Q: The target is the sigma factor G inhibitor Gin, from Inconstantimicrobium porci: MKNLKKICFICGKEKSGGIILKDKLICESCEKKIVNLEPGNDFYEYYKNKIRAIYKGSSDYRKRMGE

The starting design is an 82-residue minibinder: MTLEEIKEKLAEVFEKNPDLIKDKNEDFAKAIKEAKSADEIMAVLMKAVVAYHREAQENGDEDIKEAADAIDELVEAFLELQ

Predicted structure:
């Protein structure tokens, strides 16, 4: 059960570990990159947009889309 | 919620459980209080959601789970302002 592979929402690769945020997998590699981010980093906007998508893809987003 | 209310509530959440997260060389309460721009706030939030959800999933501690859930709600409120 714990070794089931899922697609990391951030990098798009199959991973068997990481954390679950709003039912999306964030793999350990992306997790480490996120905790070290700064706004001036070249990849900051990418990670920011992915995290925003996790929250906006939740039930709150569906409410705003008129479900 | 106003931005100031969101920052105040985030600081309260971060201060409630300082020992578990502080060991990772992060002072989220200080960081959110010092953040001045939306990007600075978002950077703190991205680090905090990852750190708190990691701790909540490893420890099973109800206080950390509550903190992680509170942070989720505040992130949603912040994104609504953006």
């Amino acid at each position: 059960m714990k070794n089931l592979k899922k697609i990391c929402f951030i990098c798009g690769k199959e991973k068997s570990g990481g954390i679950i945020l709003k039912d999306k997998l964030i793999c350990e590699s992306c997790e480490k990159k996120i905790v070290n981010l700064e706004p001036g980093n070249d990849f900051y906007e990418y990670y920011k947009n992915k995290i925003r998508a996790i929250y906006k893809g939740s039930s709150d987003y569906r409410k705003r889309m008129g479900e | 919620m106003t931005l100031e209310e969101i920052k105040e509530k985030l600081a309260e959440v971060f201060e409630k459980n300082p020992d578990l997260i502080k060991d990772k060389n992060e002072d989220f309460a200080k960081a959110i209080k010092e953040a001045k721009s939306a990007d600075e706030i978002m950077a703190v939030l991205m680090k905090a959601v990852v750190a708190y959800h990691r701790e909540a999933q490893e420890n099973g501690d109800e206080d950390i789970k509550e903190a992680a859930d509170a942070i989720d709600e505040l992130v949603e409120a912040f994104l609504e302002l953006q």

Where do they meet?

A: Binder helix 3 lays M42, M46 and V50 against a largely hydrophobic surface that includes the target's I19, I34, V35, Y47 and I51. Around them, binder D39, K47 and R54 form salt bridges with target K48, E38 and E31, respectively. Binder helix 4 gathers around the target's Y55. These structures, and every outcome discussed here, are computed predictions rather than measurements.

Q: What does E80A do in binder helix 4?

A: The glutamate has no consistent contact with the target, and predicted affinity stays about level. Alanine finds no partner either, so the starting design remains the baseline.

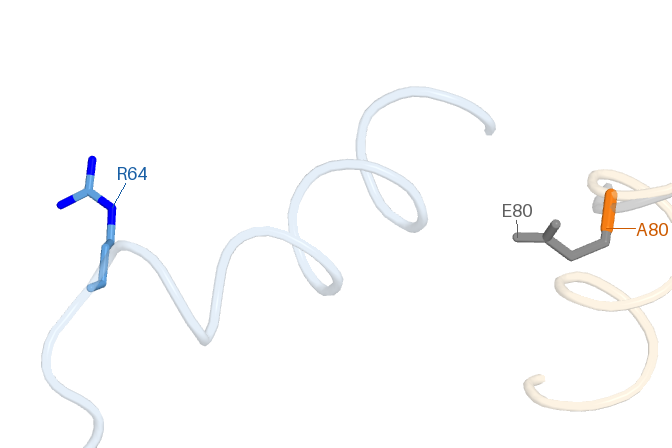
E80A near target R64, with the old side chain in gray, the new one in orange and the target in blue. Here and below, any dashes link polar atoms that lie close in one sampled model; some don't hold up in repeat predictions, and the text doesn't count them.

Q: What about A43S, in helix 3?

A: The alanine rests on P39 in a target loop. Predicted affinity is essentially unchanged, and the substitution is set aside. Serine lies against target Y44 instead, apparently an even trade.

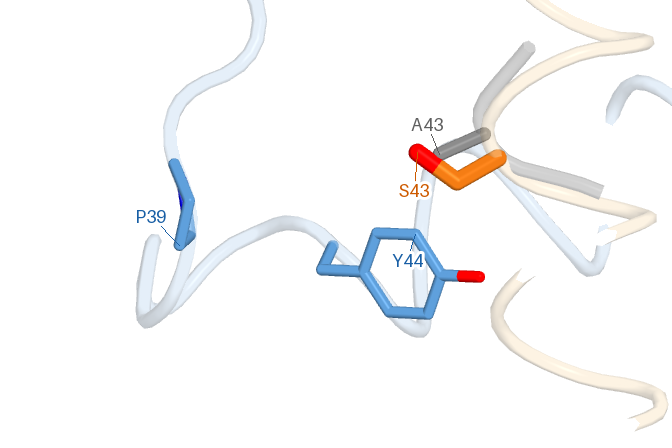
A43S with target P39 and Y44.

Q: And E76M, in helix 4?

A: The glutamate forms a salt bridge with target K22 and leans on Y55. Predicted affinity rises, making this variant the baseline. Methionine keeps target Y55 and reaches D60, Y61 and R64. Binder V49 also meets target Y55, while binder E73 pairs with target R64 and binder E80 touches target Y61. A flexible, nonpolar side chain probably suits the two tyrosines and helps more of the target settle against helix 4.

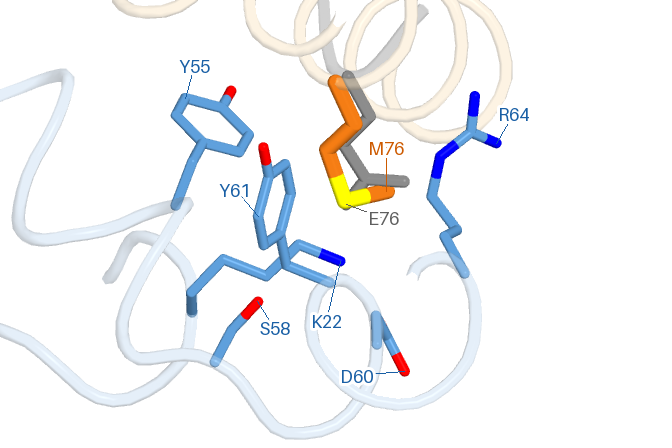
E76M among target K22, Y55, D60, Y61 and R64.

Q: How does V50I+R54M fare in helix 3?

A: The valine touches target I19, E31, I34 and V35, while the arginine lies on I19 and pairs with E31. There is no clear predicted gain or loss, so the baseline stands. Isoleucine exchanges target I19 for I26, and methionine keeps I19 without the salt bridge. Binder K47 picks up a bridge to target E38, which may compensate.

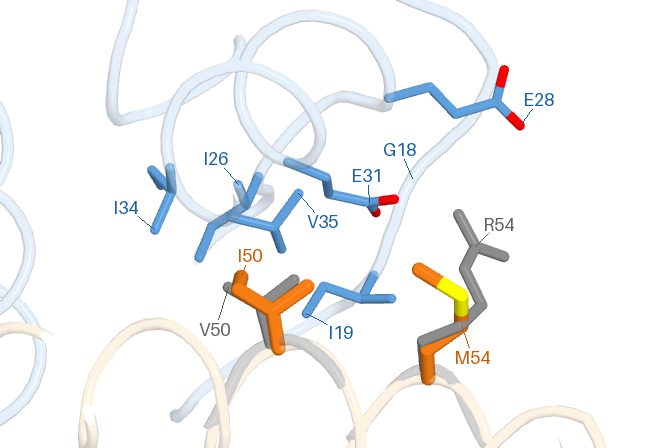
V50I+R54M with target I19, I26, E31, I34 and V35.

Q: What happens with D39E+V49I, on the same helix?

A: The aspartate makes a backbone hydrogen bond with target Y44 and pairs with K48, close to the like-charged E45. The valine touches target L21 and Y55. Predicted affinity holds about steady, and neither substitution is kept. Isoleucine preserves the valine's contacts, but glutamate only grazes target Y44. Losing a repulsion along with the attractions may even things out.

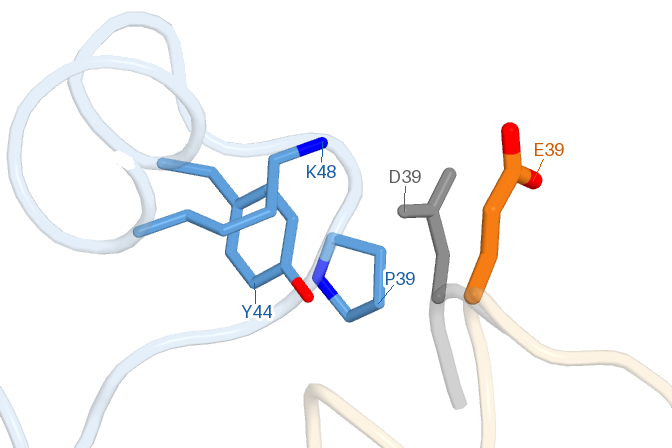
D39E near target P39, Y44 and K48.

Q: What of V75L+A77D, in helix 4?

A: The valine sits against target Y55, and the alanine hardly reaches R64. The pair brings a predicted gain and joins E76M in the baseline. Leucine stays on target Y55, while aspartate forms a salt bridge with R64, which also gains a backbone hydrogen bond with binder E73. Fuller packing, charge pairing or both could be responsible, as neither substitution appears alone.

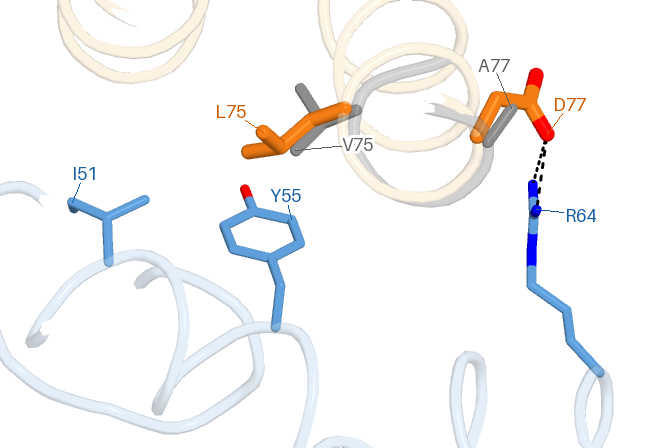
V75L+A77D with target I51, Y55 and R64.

Q: Does L79I, further along helix 4, make a difference?

A: The leucine now contacts target R52, K56 and Y61. Predicted affinity falls, so leucine stays. Isoleucine touches target R52 and Y55 instead, and binder E73 loses its bonds to target R64. Branching nearer the backbone may make it a poorer fit beside target Y61.

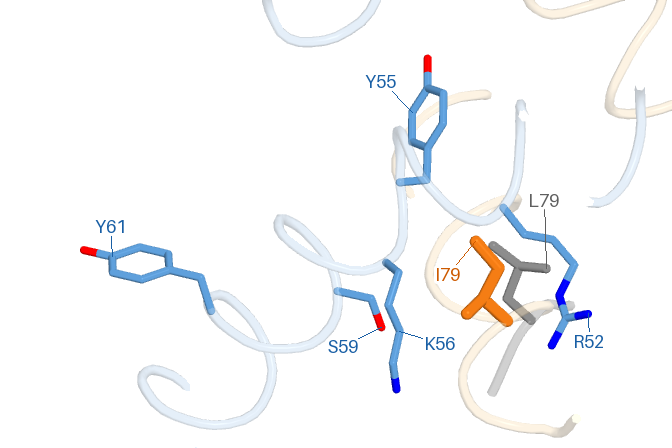
L79I among target R52, Y55, K56 and Y61.

Q: And L75H?

A: This helix 4 leucine lies against target Y55. The result is a predicted loss, leaving the baseline as it is. Histidine still meets that tyrosine, but binder D39 loses some contact with target Y44, and binder K47 loses its bridge to target E38. A polar ring may fit less comfortably than leucine and shift the binder.

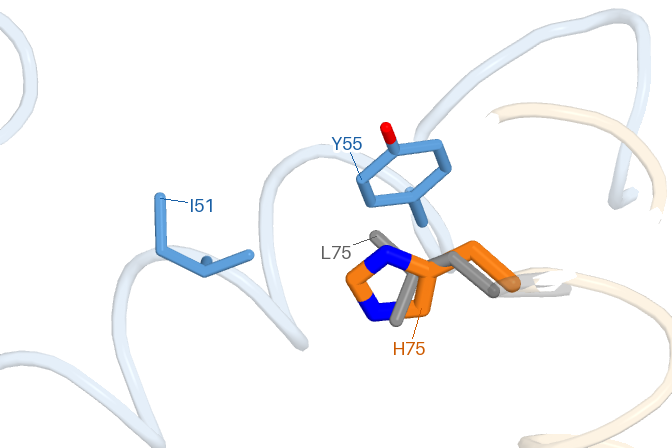
L75H beside target I51 and Y55.

Q: What if M76E restores the original glutamate?

A: The methionine contacts target Y55, D60, Y61 and R64. With the reversal, predicted affinity falls, and methionine is retained. Glutamate recovers the bridge to target K22 but keeps only Y55 of those neighbours. Binder D72 and E73 lose their bridges to target K22 and R64, suggesting that glutamate competes for the lysine while giving up useful packing.

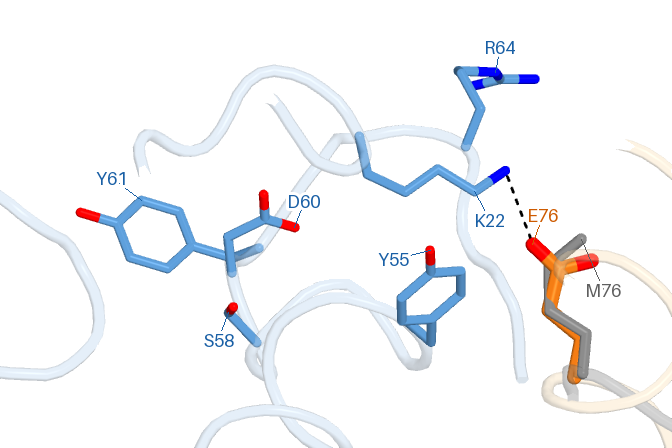
M76E with target K22, Y55, D60, Y61 and R64.

Q: How does the combination A43S+L79I behave?

A: The alanine touches target P39, and the leucine touches R52, K56 and Y61. This gives a predicted loss and is dropped. Serine stays on target P39, while isoleucine again trades K56 and Y61 for Y55, and binder E73 lets go of target R64. The single substitutions point to L79I as the likelier cause.

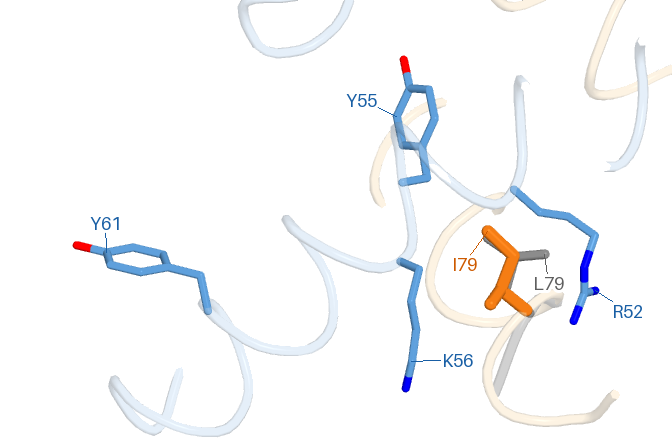
L79I beside target R52, Y55, K56 and Y61.

Q: What about R54H+Q82N?

A: The helix 3 arginine lies on target I19 and pairs with E31, while the glutamine at the binder's end just brushes target R52. Predicted affinity falls, so neither is adopted. Histidine hydrogen-bonds to target E31, and asparagine makes a backbone hydrogen bond with R52. Those bonds may not repay the lost salt bridge, although V50I+R54M gives it up without evident cost.

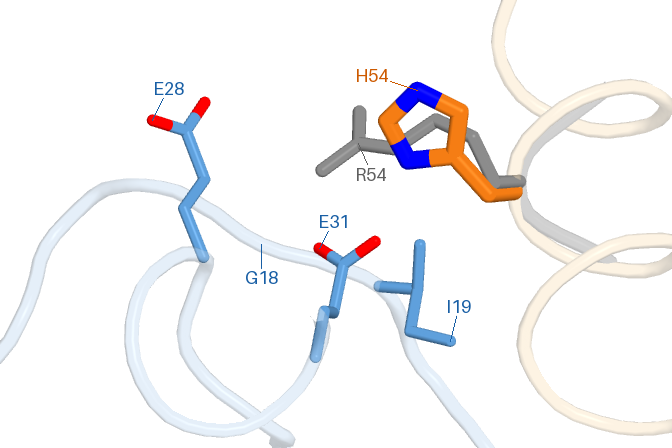
R54H near target I19, E28 and E31.

Q: And E73R+Q82N?

A: The helix 4 glutamate holds target R64 through a salt bridge and a backbone hydrogen bond, and the glutamine skims target R52. A predicted loss follows, and the baseline stays. Both new residues make only glancing contact. Placing one arginine near another plausibly hurts, but Q82N could contribute, since both variants containing it lose ground.

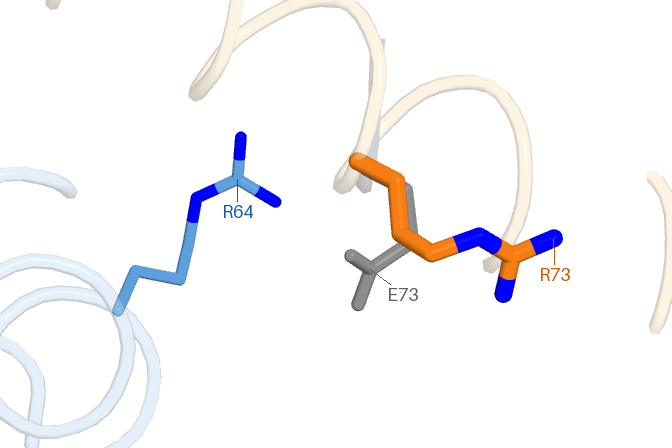
E73R beside target R64.

Q: What comes of R54E+L75A?

A: The arginine contacts target I19 and E31, and the leucine rests on Y55. Here predicted affinity falls, and both substitutions are discarded. Glutamate keeps target I19 but puts a negative charge close to E31, while alanine offers Y55 less surface. Repulsion and thinner packing are both reasonable explanations, and this variant cannot separate them.

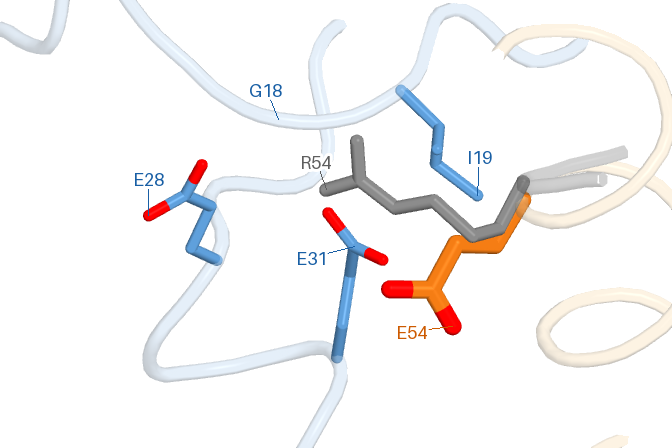
R54E with target I19, E28 and E31.

Q: How does M76Q compare with the baseline?

A: The methionine sits among target Y55, D60, Y61 and R64. The swap is a predicted loss and is not kept. Glutamine retains all but D60, yet binder D72 loses its bridge to target K22, and binder E80 leaves target Y61. Since the side chains are similar in length, the polar amide probably suits this aromatic setting less well.

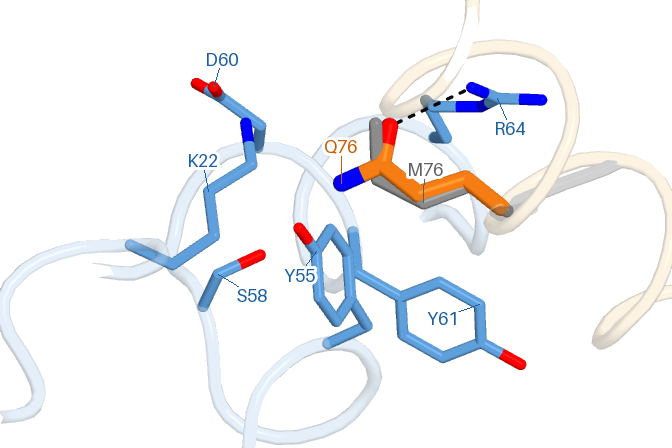
M76Q among target K22, Y55, D60, Y61 and R64.

Q: What does Q57M do, in helix 3?

A: The glutamine touches target I19 and hydrogen-bonds to the backbone of I20. Predicted affinity barely moves, so glutamine remains. Methionine keeps the packing without the hydrogen bond, and binder R54 gains a bridge to target E28, perhaps offsetting it.

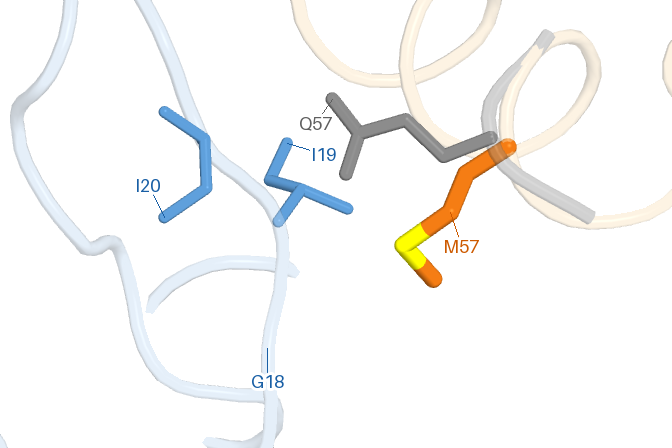
Q57M beside target G18, I19 and I20.

Q: And M76W?

A: Methionine's neighbours are again target Y55, D60, Y61 and R64. Predicted affinity falls sharply, and the baseline holds. Tryptophan touches the same residues, but over on helix 3, binder M42 loses target I51 and binder M46 loses target Y47. Binder E73 also loses its backbone hydrogen bond with target R64. The bulky, rigid ring may push the partners out of register.

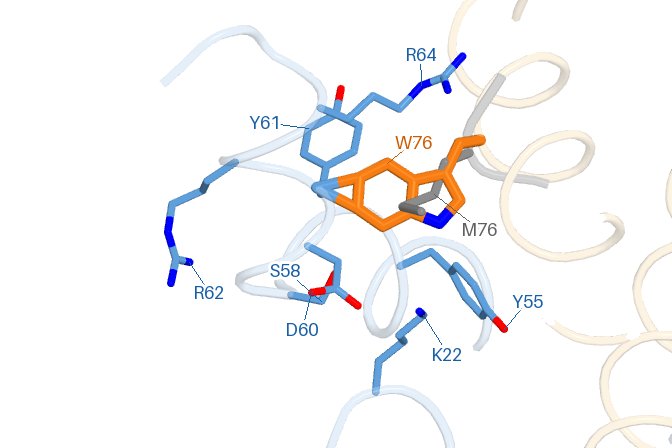
M76W with target Y55, D60, Y61 and R64.

Q: What happens with E40I+K47L, in helix 3?

A: The glutamate scarcely touches target P39. The lysine lies along target V35 and L37, hydrogen-bonds to the L37 backbone and pairs with E38. This variant shows a predicted loss and is left behind. Isoleucine has no stable partner, and leucine keeps only target V35. The missing amino group probably matters, as leucine can make neither polar interaction.

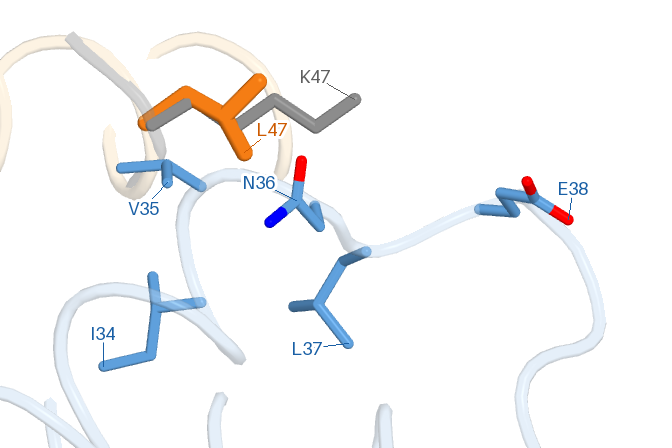
K47L near target V35, L37 and E38.

Q: What about E40L alone?

A: Starting from that same faint contact with target P39, predicted affinity is about unchanged, and glutamate stays. Leucine settles against the proline, while binder D39 loses some contact with target Y44. Tolerance of a hydrophobic residue here suggests that K47L is the costlier half of the previous pair.

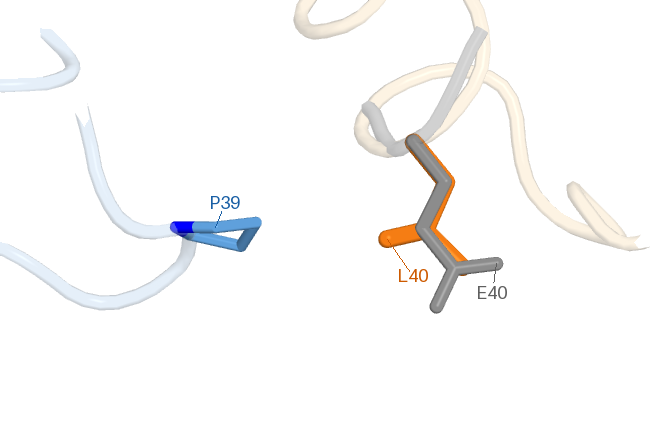
E40L beside target P39.

Q: And K47V+D77E?

A: The lysine engages target V35, L37 and E38, and the helix 4 aspartate pairs with target R64. Predicted affinity falls, so neither is carried forward. Glutamate preserves the bridge to R64, whereas valine reaches only V35. That again suggests a need for lysine's length and charge, though its replacement is never examined alone.

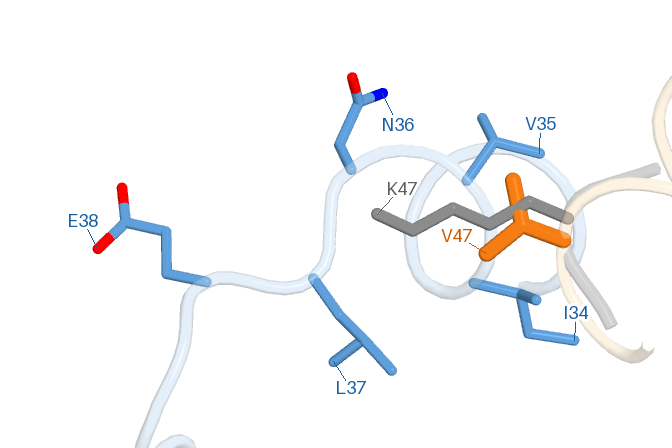
K47V with target V35, L37 and E38.

Q: Which design comes out best overall?

A: The one carrying E76M+V75L+A77D, with a large predicted gain over the start and a confidently modelled interface. Its sequence is: MTLEEIKEKLAEVFEKNPDLIKDKNEDFAKAIKEAKSADEIMAVLMKAVVAYHREAQENGDEDIKEAADAIDELLMDFLELQ

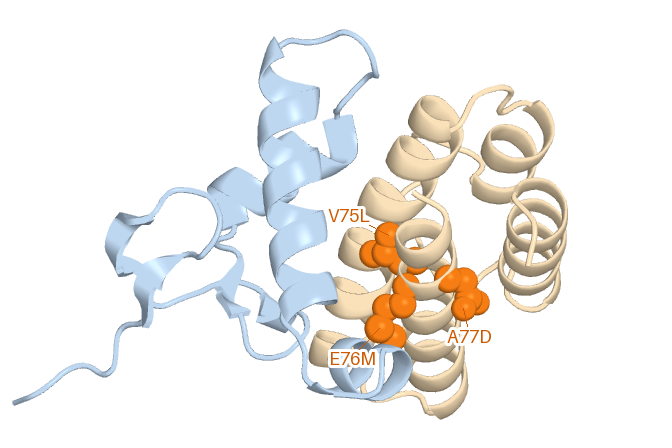
The final complex, with the target in pale blue, the binder in pale orange and the side chains from E76M+V75L+A77D as orange spheres.

Q: So what does this target want from a binder?

A: On binder helix 4, the predictions favor nonpolar side chains of the right shape around target Y55 and Y61: methionine at 76 and leucine at 75 and 79. They also favor acidic residues facing target R64, at binder 73 and 77, though that evidence comes from paired substitutions.

On helix 3, binder M42, M46 and V50 supply the modelled hydrophobic contact, with the methionines never varied. Lysine appears preferred at binder 47, where it reaches the target's L37 backbone and E38. Arginine suits binder 54, although methionine is tolerated there alongside V50I. Extra hydrophobicity at binder 40 or 57 brings no predicted gain.

The predictions argue against glutamate, glutamine and especially tryptophan at binder 76, histidine at 75 and isoleucine at 79. More tentatively, they disfavor aliphatic replacements for binder K47, and like charges facing target E31 or R64.